The starting design is a 116-residue nanobody, modelled against the UPF0298 protein FRX51_05115. It lies across a helix, a stretch of strand and the loops beside them.

Target sequence: MFERQKRLGLLVYLYYNRDAKKLSQYGDKIYHSKKMRYLLLYVNAEGAEQILAEISQLNYVKTVLPSYFTDINQEFVGNLQE

Starting design: QVQLQESGGGLVQPGGSLRLSCAASGDVSSIMYVGWYRQSPGKQRELVATIWSSGTAQHVYSVKGRFTISRENAKNAWYLQMNSLKPEDTGVYYCHAVFNDLTDSWGQGTQVTVSS

Modelled complex:
């Protein structure tokens, strides 16, 4: 029996855009807003709280917030501009 | 399934305090996190704070140090303590629960008005 993985978006707000690359170890980078200085990561919903807590302790991270899931939970194949 | 009801809103002077409550009916054991959102007239609903099932809490920068989200497990209730209120905090405040299966529930909202 295969279980589908449920994914959760985390909005990681940064002091500096250059630190976004340090976050790829935590999840899939979906979108980086350089204007607003945040990175949207997708992580497995199971374990997301631990990842959020770990990221929030990084000295280059301003805050981490869950994304409202439905506006991003389309199957992504390059259509984020919509 | 789970129904949320906010209370504690009202009219308050700048610098004042309010405590919002969110009471849940139904089975809360699968809630992943609860968030408070607010909506000012003519603006989009915005996240204010979240608290996760472990007690981990996060606040947006504009309210950090003034607002505190908390949970009382025995009452299936979540709170937003709002201190040092400013006119820009005026809006309808909503309680939002996201479940482990990523479904969600919204409360009906409670009005907060900060005006002299």

Numbering runs sequentially along each chain, with no antibody scheme. In the binder's CDR2, W52 rests against the target's E49, L52 and P66, S54 hydrogen bonds to E49, and Q58 touches L52 and hydrogen bonds to T63. The binder's Y33 and T50 also meet P66, while its framework residues L47 and Y61 cover the target's L65 and K62. At the CDR3 end, the binder's L102 reaches the target's K6 and A45, and its H96, D104 and W106 gather around the target's Y68.

All structures and effects on binding here are computed, so they are reasonable guesses at best, and none has been measured. Each step makes one or two replacements in the best binder so far, called the reference.

Step 1 is Y to D at position 33. With this installed, the binder is predicted to be far inferior. The CDR1 tyrosine lies against the target's P66, whereas the aspartate variant cannot be placed with confidence. A short, charged side chain is probably a poor partner for a nonpolar proline ring. The starting design remains the reference.

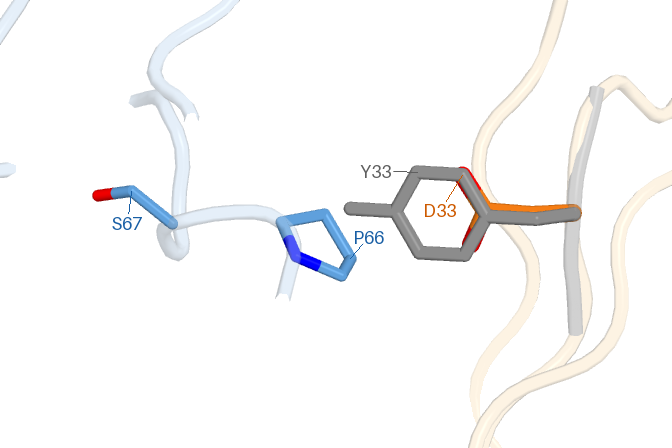
Y to D at position 33, laid onto the earlier design's pose near the target's P66 and S67, with the old side chain gray, the new one orange and target residues blue. Dashes in these pictures mark polar contacts in a single prediction; the discussion ignores those that don't recur across predictions.

Step 2, T to S at position 56, leaves the binder stronger in the prediction. This CDR2 threonine only grazes the target's E49 and L52, and serine, one methyl group smaller, grazes just E49. The binder's Q58 also loses its hydrogen bond to the target's T63, so the contacts do not explain the gain. This variant becomes the reference.

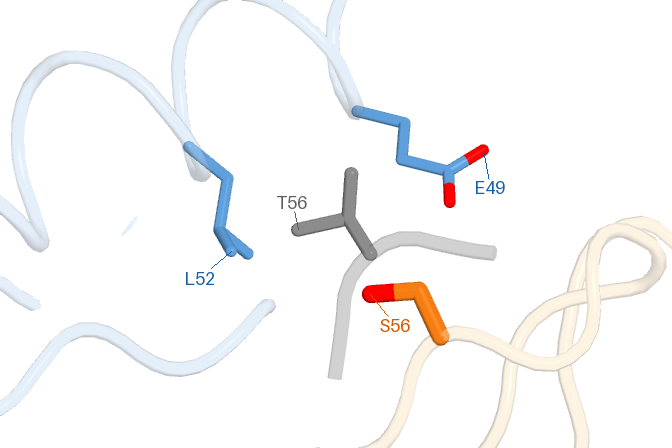
T to S at position 56, with the target's E49 and L52.

Step 3 combines N to L at position 100 with L to D at position 102. For this variant, predicted affinity falls steeply. In the reference's CDR3, N100 has no lasting contact, while L102 touches the target's K6 and A45 and makes a backbone hydrogen bond to Y68. The variant has no reliable pose. Putting a charge in place of the leucine is a plausible cause, but the two replacements cannot be separated, and neither is kept.

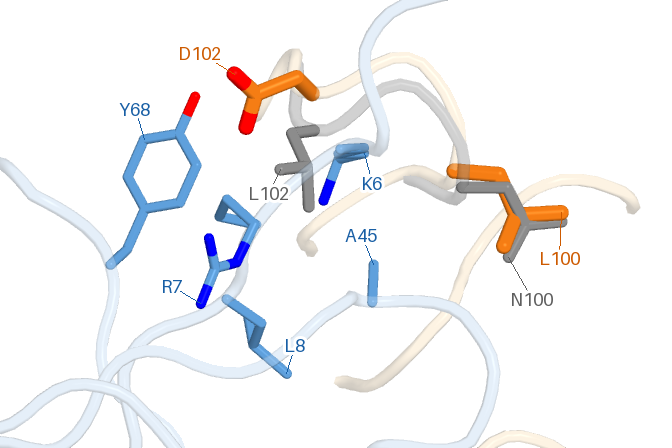
N to L at position 100 and L to D at position 102, with the target's K6, R7, L8, A45 and Y68.

Step 4, Q to L at position 58, is likely to be very detrimental to binding. The glutamine sits against the target's L52. Leucine contacts L65 instead, and the binder's Y61 loses its contact with the target's K62. A nonpolar side chain may shift how this edge of CDR2 sits, and the glutamine stays.

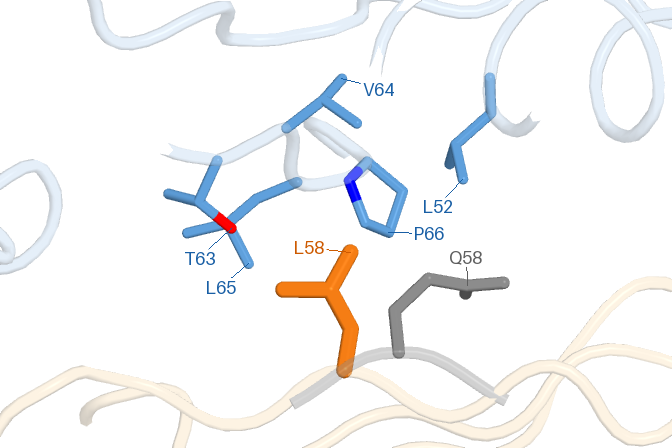
Q to L at position 58, with the target's L52 and T63 through P66.

Step 5 is W to Y at position 52. With it in place, the modelled binder engages the target far worse than the reference does. Tryptophan spans the target's E49, L52 and P66, bridging helix and strand, but with tyrosine no dependable pose emerges. A single aromatic ring is probably too small to do the same job, so tryptophan is retained.

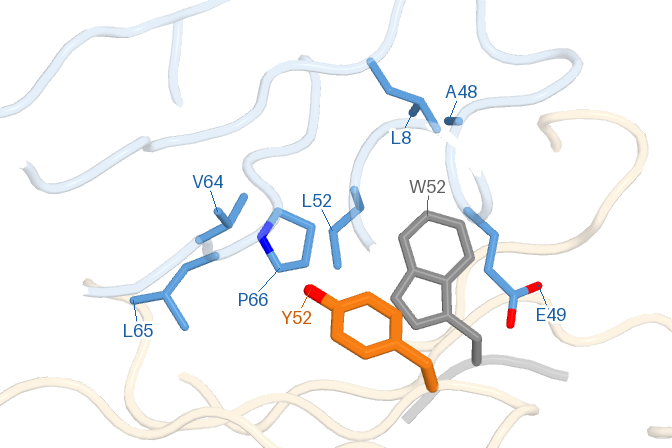
W to Y at position 52, with target residues including E49, L52 and P66.

Step 6 brings Y to F at position 33 and L to G at position 102. Predicted affinity worsens sharply. Phenylalanine keeps the contacts that tyrosine makes in this reference, with the target's L8 and P66. Glycine gives up the leucine's hold on K6, A45 and Y68, and the binder's H96 also leaves Y68. That points toward the glycine, which has no side chain and may loosen the loop, though it is not tested alone. Both are discarded.

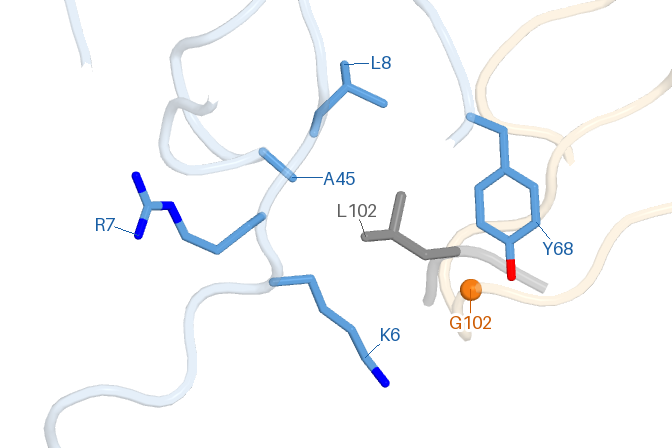
L to G at position 102, with the target's K6, R7, L8, A45 and Y68.

Step 7 tries Y to D at position 33 on the current reference. With aspartate installed, the binder is again expected to be much inferior. The tyrosine covers the target's L8 and P66, and without it the complex cannot be modelled confidently. The same result in two backgrounds suggests that this nonpolar patch does not welcome a carboxylate. The reference is unchanged.

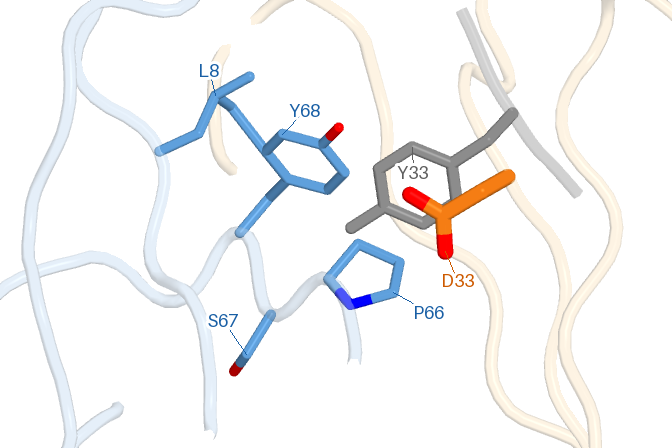
Y to D at position 33, with the target's L8, P66, S67 and Y68.

Step 8 pairs W to N at position 52 with D to M at position 104, leaving a far weaker binder in the prediction. The tryptophan's contacts with the target's E49, L52 and P66, and the CDR3 aspartate's contact with Y68, give way to an uncertain pose. Since even tyrosine serves poorly at 52, a small amide could be enough to explain this. The methionine's share is unknown, and neither is carried forward.

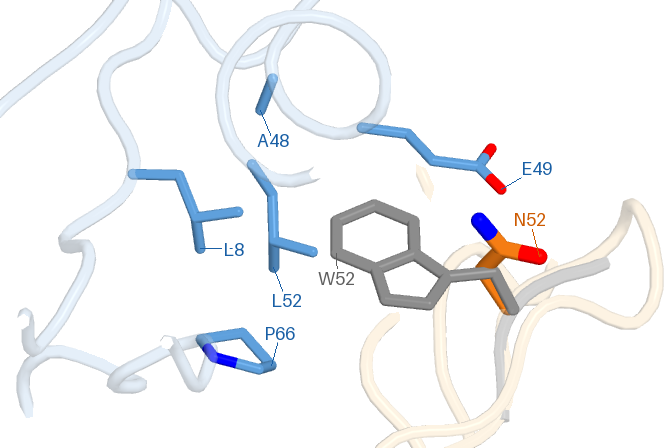
W to N at position 52, laid onto the earlier design's pose, with the target's L8, A48, E49, L52 and P66.

Step 9 is H to F at position 59, and for this variant computed affinity rises. The CDR2 histidine only brushes the target's T63 and L65. With phenylalanine, the backbone at 59 hydrogen bonds to T63, and the binder's L47 gains contact with the target's P66. Because the new bond uses the backbone, the ring probably helps indirectly, by settling this segment against the target's strand. This is the new reference.

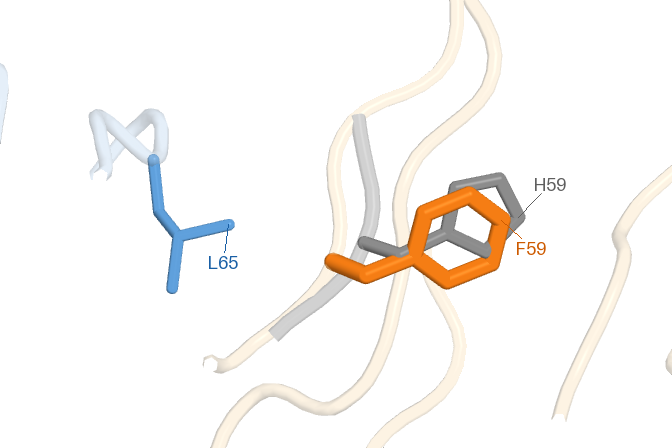
H to F at position 59, with the target's L65.

Step 10, T to I at position 50 together with V to M at position 98, is likely to harm binding severely. Isoleucine keeps threonine's contact with the target's P66, but methionine loses valine's contact with Y68. Elsewhere, the binder's Y37 and W106 gain the target's Y68, and its W52 gains A48. In exchange, the binder's Y33 leaves the target's L8, its L47 leaves P66, and its Y37 loses a hydrogen bond to D71. Two larger side chains may be nudging the interface out of place, and the pair is dropped.

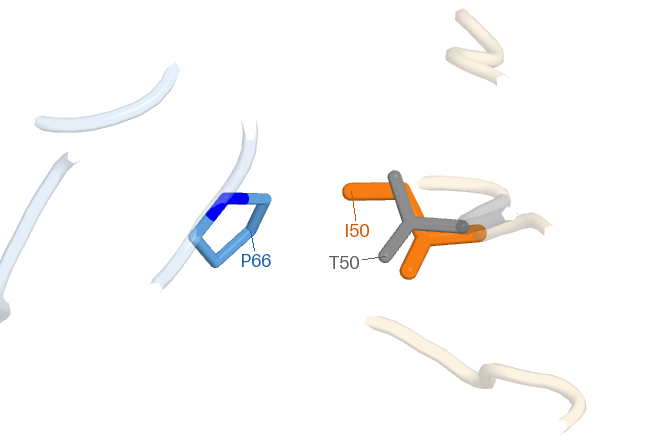
T to I at position 50, with the target's P66.

Step 11 is D to N at position 101. With it in place, the target is predicted to be engaged about as well as before. Both side chains at this CDR3 position make only glancing contact with the target's K6, so the negative charge seems to add little despite the nearby lysine. The reference keeps its aspartate.

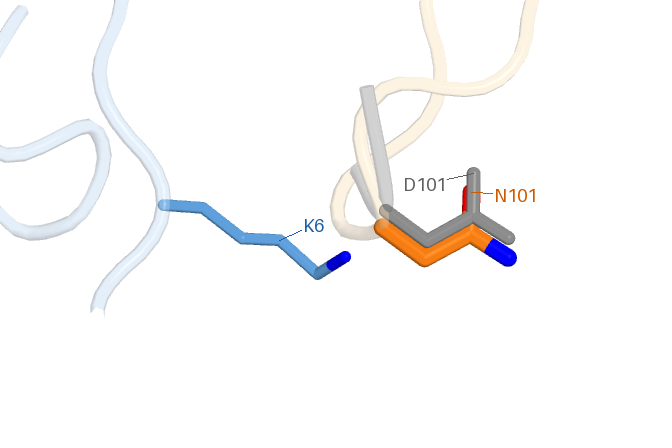
D to N at position 101, with the target's K6.

Step 12 makes two replacements, Y to W at position 33 and F to Y at position 59. Expected affinity worsens. Tryptophan still covers the target's L8 and P66, and the backbone at 59 still bonds to T63. However, the binder's L47 loses the target's P66, and its L102 loses a contact with R7. Either added bulk could be disturbing the fit, and neither is adopted.

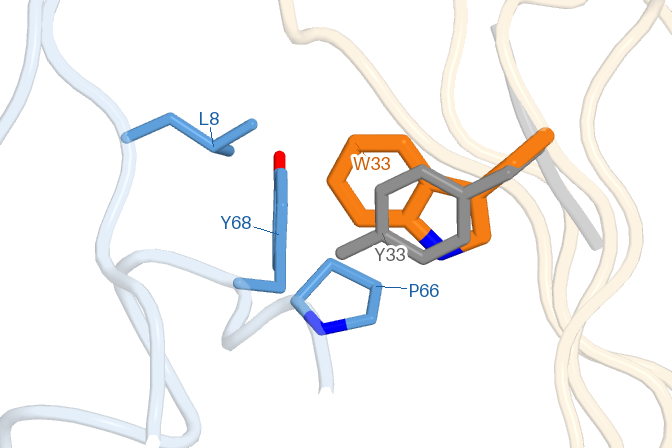
Y to W at position 33, with the target's L8, P66 and Y68.

Step 13 is Y to A at position 33 plus D to Q at position 101. With both installed, the binder is predicted to be inferior. Alanine touches the target's Y68 in place of L8 and P66, while glutamine, like aspartate, only skims K6. The binder's L102 loses the target's R7 and A45, along with its backbone bond to Y68. Given that 101 tolerates asparagine, the missing ring at 33 is the likelier cause, perhaps because it helps support CDR3. The reference stands.

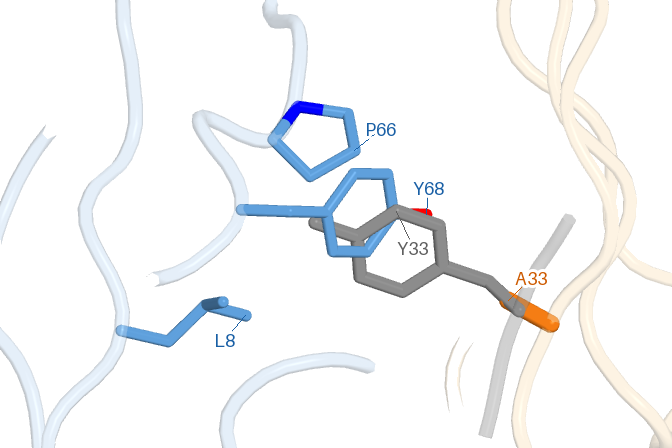
Y to A at position 33, with the target's L8, P66 and Y68.

Step 14, S to A at position 54 with L to M at position 102, leaves the binder stronger according to the model. Position 54 now bonds to the target's E49 through its backbone, without needing a hydroxyl. Methionine keeps the leucine's contacts with the target's K6 and A45 and its backbone bond to Y68, gives up R7, and adds packing against L8 and Y68. The binder's W52 also gains the target's L8 and A48, and its S53 bonds to E49, although its Y37 loses the bond to D71. A flexible nonpolar chain plausibly suits the site at 102, but the credit belongs to the pair, which enters the reference.

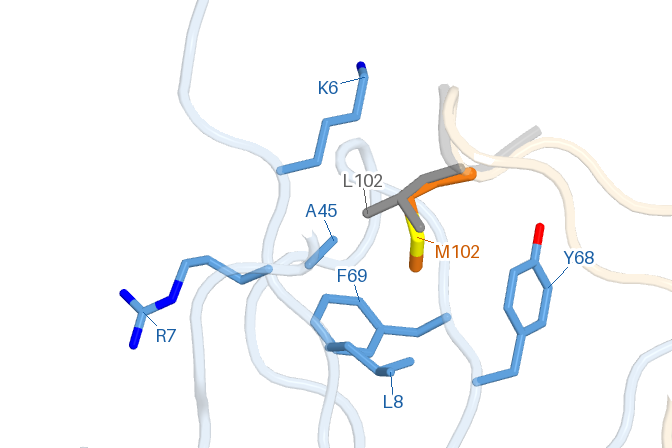
L to M at position 102, with the target's K6, R7, L8, A45, Y68 and F69.

Step 15 is F to Y at position 59, this time alone. For this variant, predicted affinity falls. The backbone bond to the target's T63 disappears, leaving only faint contact with T63 and L65. The added hydroxyl may seat the segment less well, which could also account for step 12, even though the bond survives there. Phenylalanine stays.

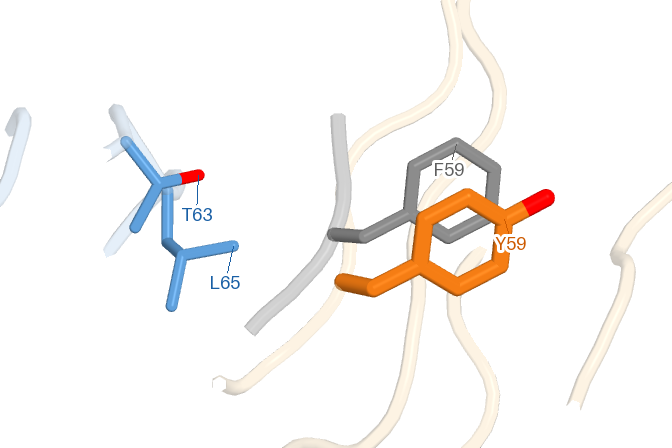
F to Y at position 59, with the target's T63 and L65.

Step 16, Q to I at position 58, is likely to be strongly detrimental to binding. Isoleucine preserves the contact with the target's L52, but the binder's K64 loses a hydrogen bond to the backbone of the target's K62. As with leucine, a branched nonpolar residue here seems to weaken the framework's hold on K62. It is not kept.

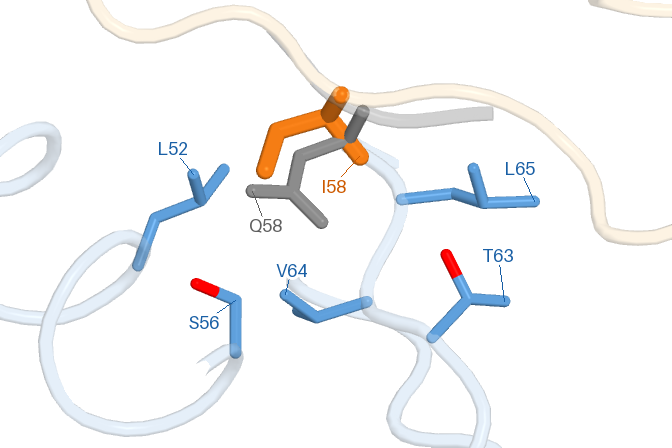
Q to I at position 58, with the target's L52, S56, T63, V64 and L65.

Step 17 is Q to N at position 58. With this in place, the modelled binder engages the target about as well as the reference. Asparagine still touches the target's L52, adds V64 and hydrogen bonds to the target's S56, with no clear net gain. Set beside leucine and isoleucine, this suggests that a polar amide matters more here than its length. Glutamine remains.

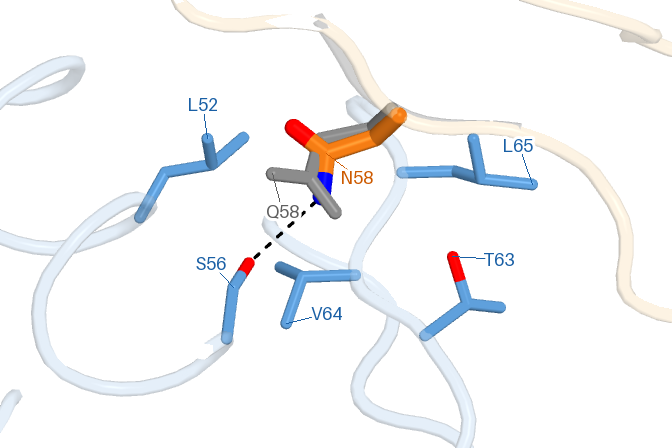
Q to N at position 58, with the target's L52, S56, T63, V64 and L65.

Step 18 is S to Y at position 56, and computed affinity worsens greatly. In this reference, the binder's serine lies against the target's E49 and hydrogen bonds to it through both backbone and side chain. Tyrosine touches E49 and A53 but makes neither bond, and the binder's G55 loses its own backbone bond to E49. The large ring probably crowds the turn away from the glutamate, so serine is retained.

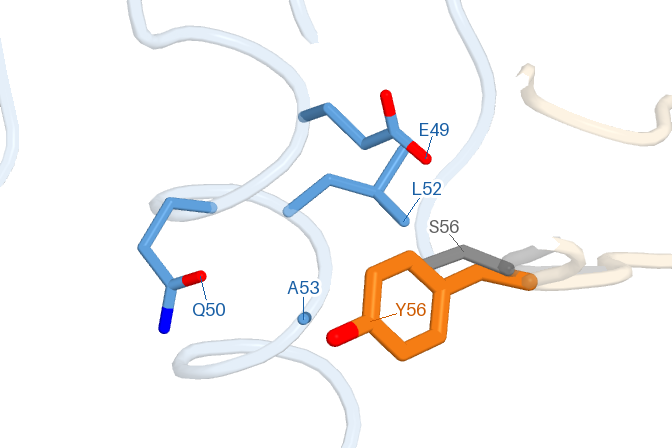
S to Y at position 56, with the target's E49, Q50, L52 and A53.

The best design overall comes from step 14. It carries S to A at position 54, T to S at position 56, H to F at position 59 and L to M at position 102. It is predicted to bind far better than the starting design, with a confidently modelled interface.

Final design: QVQLQESGGGLVQPGGSLRLSCAASGDVSSIMYVGWYRQSPGKQRELVATIWSAGSAQFVYSVKGRFTISRENAKNAWYLQMNSLKPEDTGVYYCHAVFNDMTDSWGQGTQVTVSS

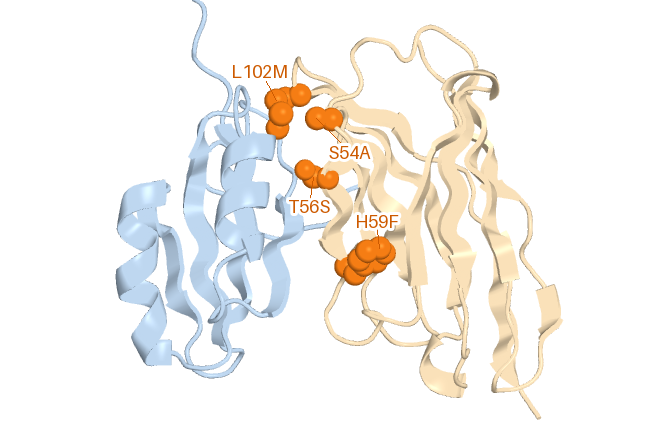
The whole final complex, with the target pale blue, the binder pale orange and the side chains that differ from the start as orange spheres.

For this target, the predictions favor a nonpolar center with hydrogen bonds around it. The binder's W52 bridges the target's helix and its L8 and P66, with the binder's Y33, T50 and L47 also covering P66. Tryptophan is preferred at 52 and tyrosine at 33. The target's E49 is best met by a turn of small residues, the binder's S53, A54, G55 and S56, which bond to it largely through the backbone.

Along the target's strand, the predictions favor an amide at binder position 58 and phenylalanine at 59, keeping the bonds to the target's T63 and K62. In CDR3, they favor a sizeable nonpolar residue at 102 among the target's K6, L8, A45 and Y68, with methionine appearing in the best design alongside A54. The binder's H96, V98 and D104 complete the cover of Y68, while 101 can do without its charge.

The replacements to avoid on their own evidence are aspartate at 33, tyrosine at 52, 56 or 59, and leucine or isoleucine at 58. Aspartate or glycine at 102, and larger residues at 50 and 98, are also suspect, though each is seen only as part of a pair.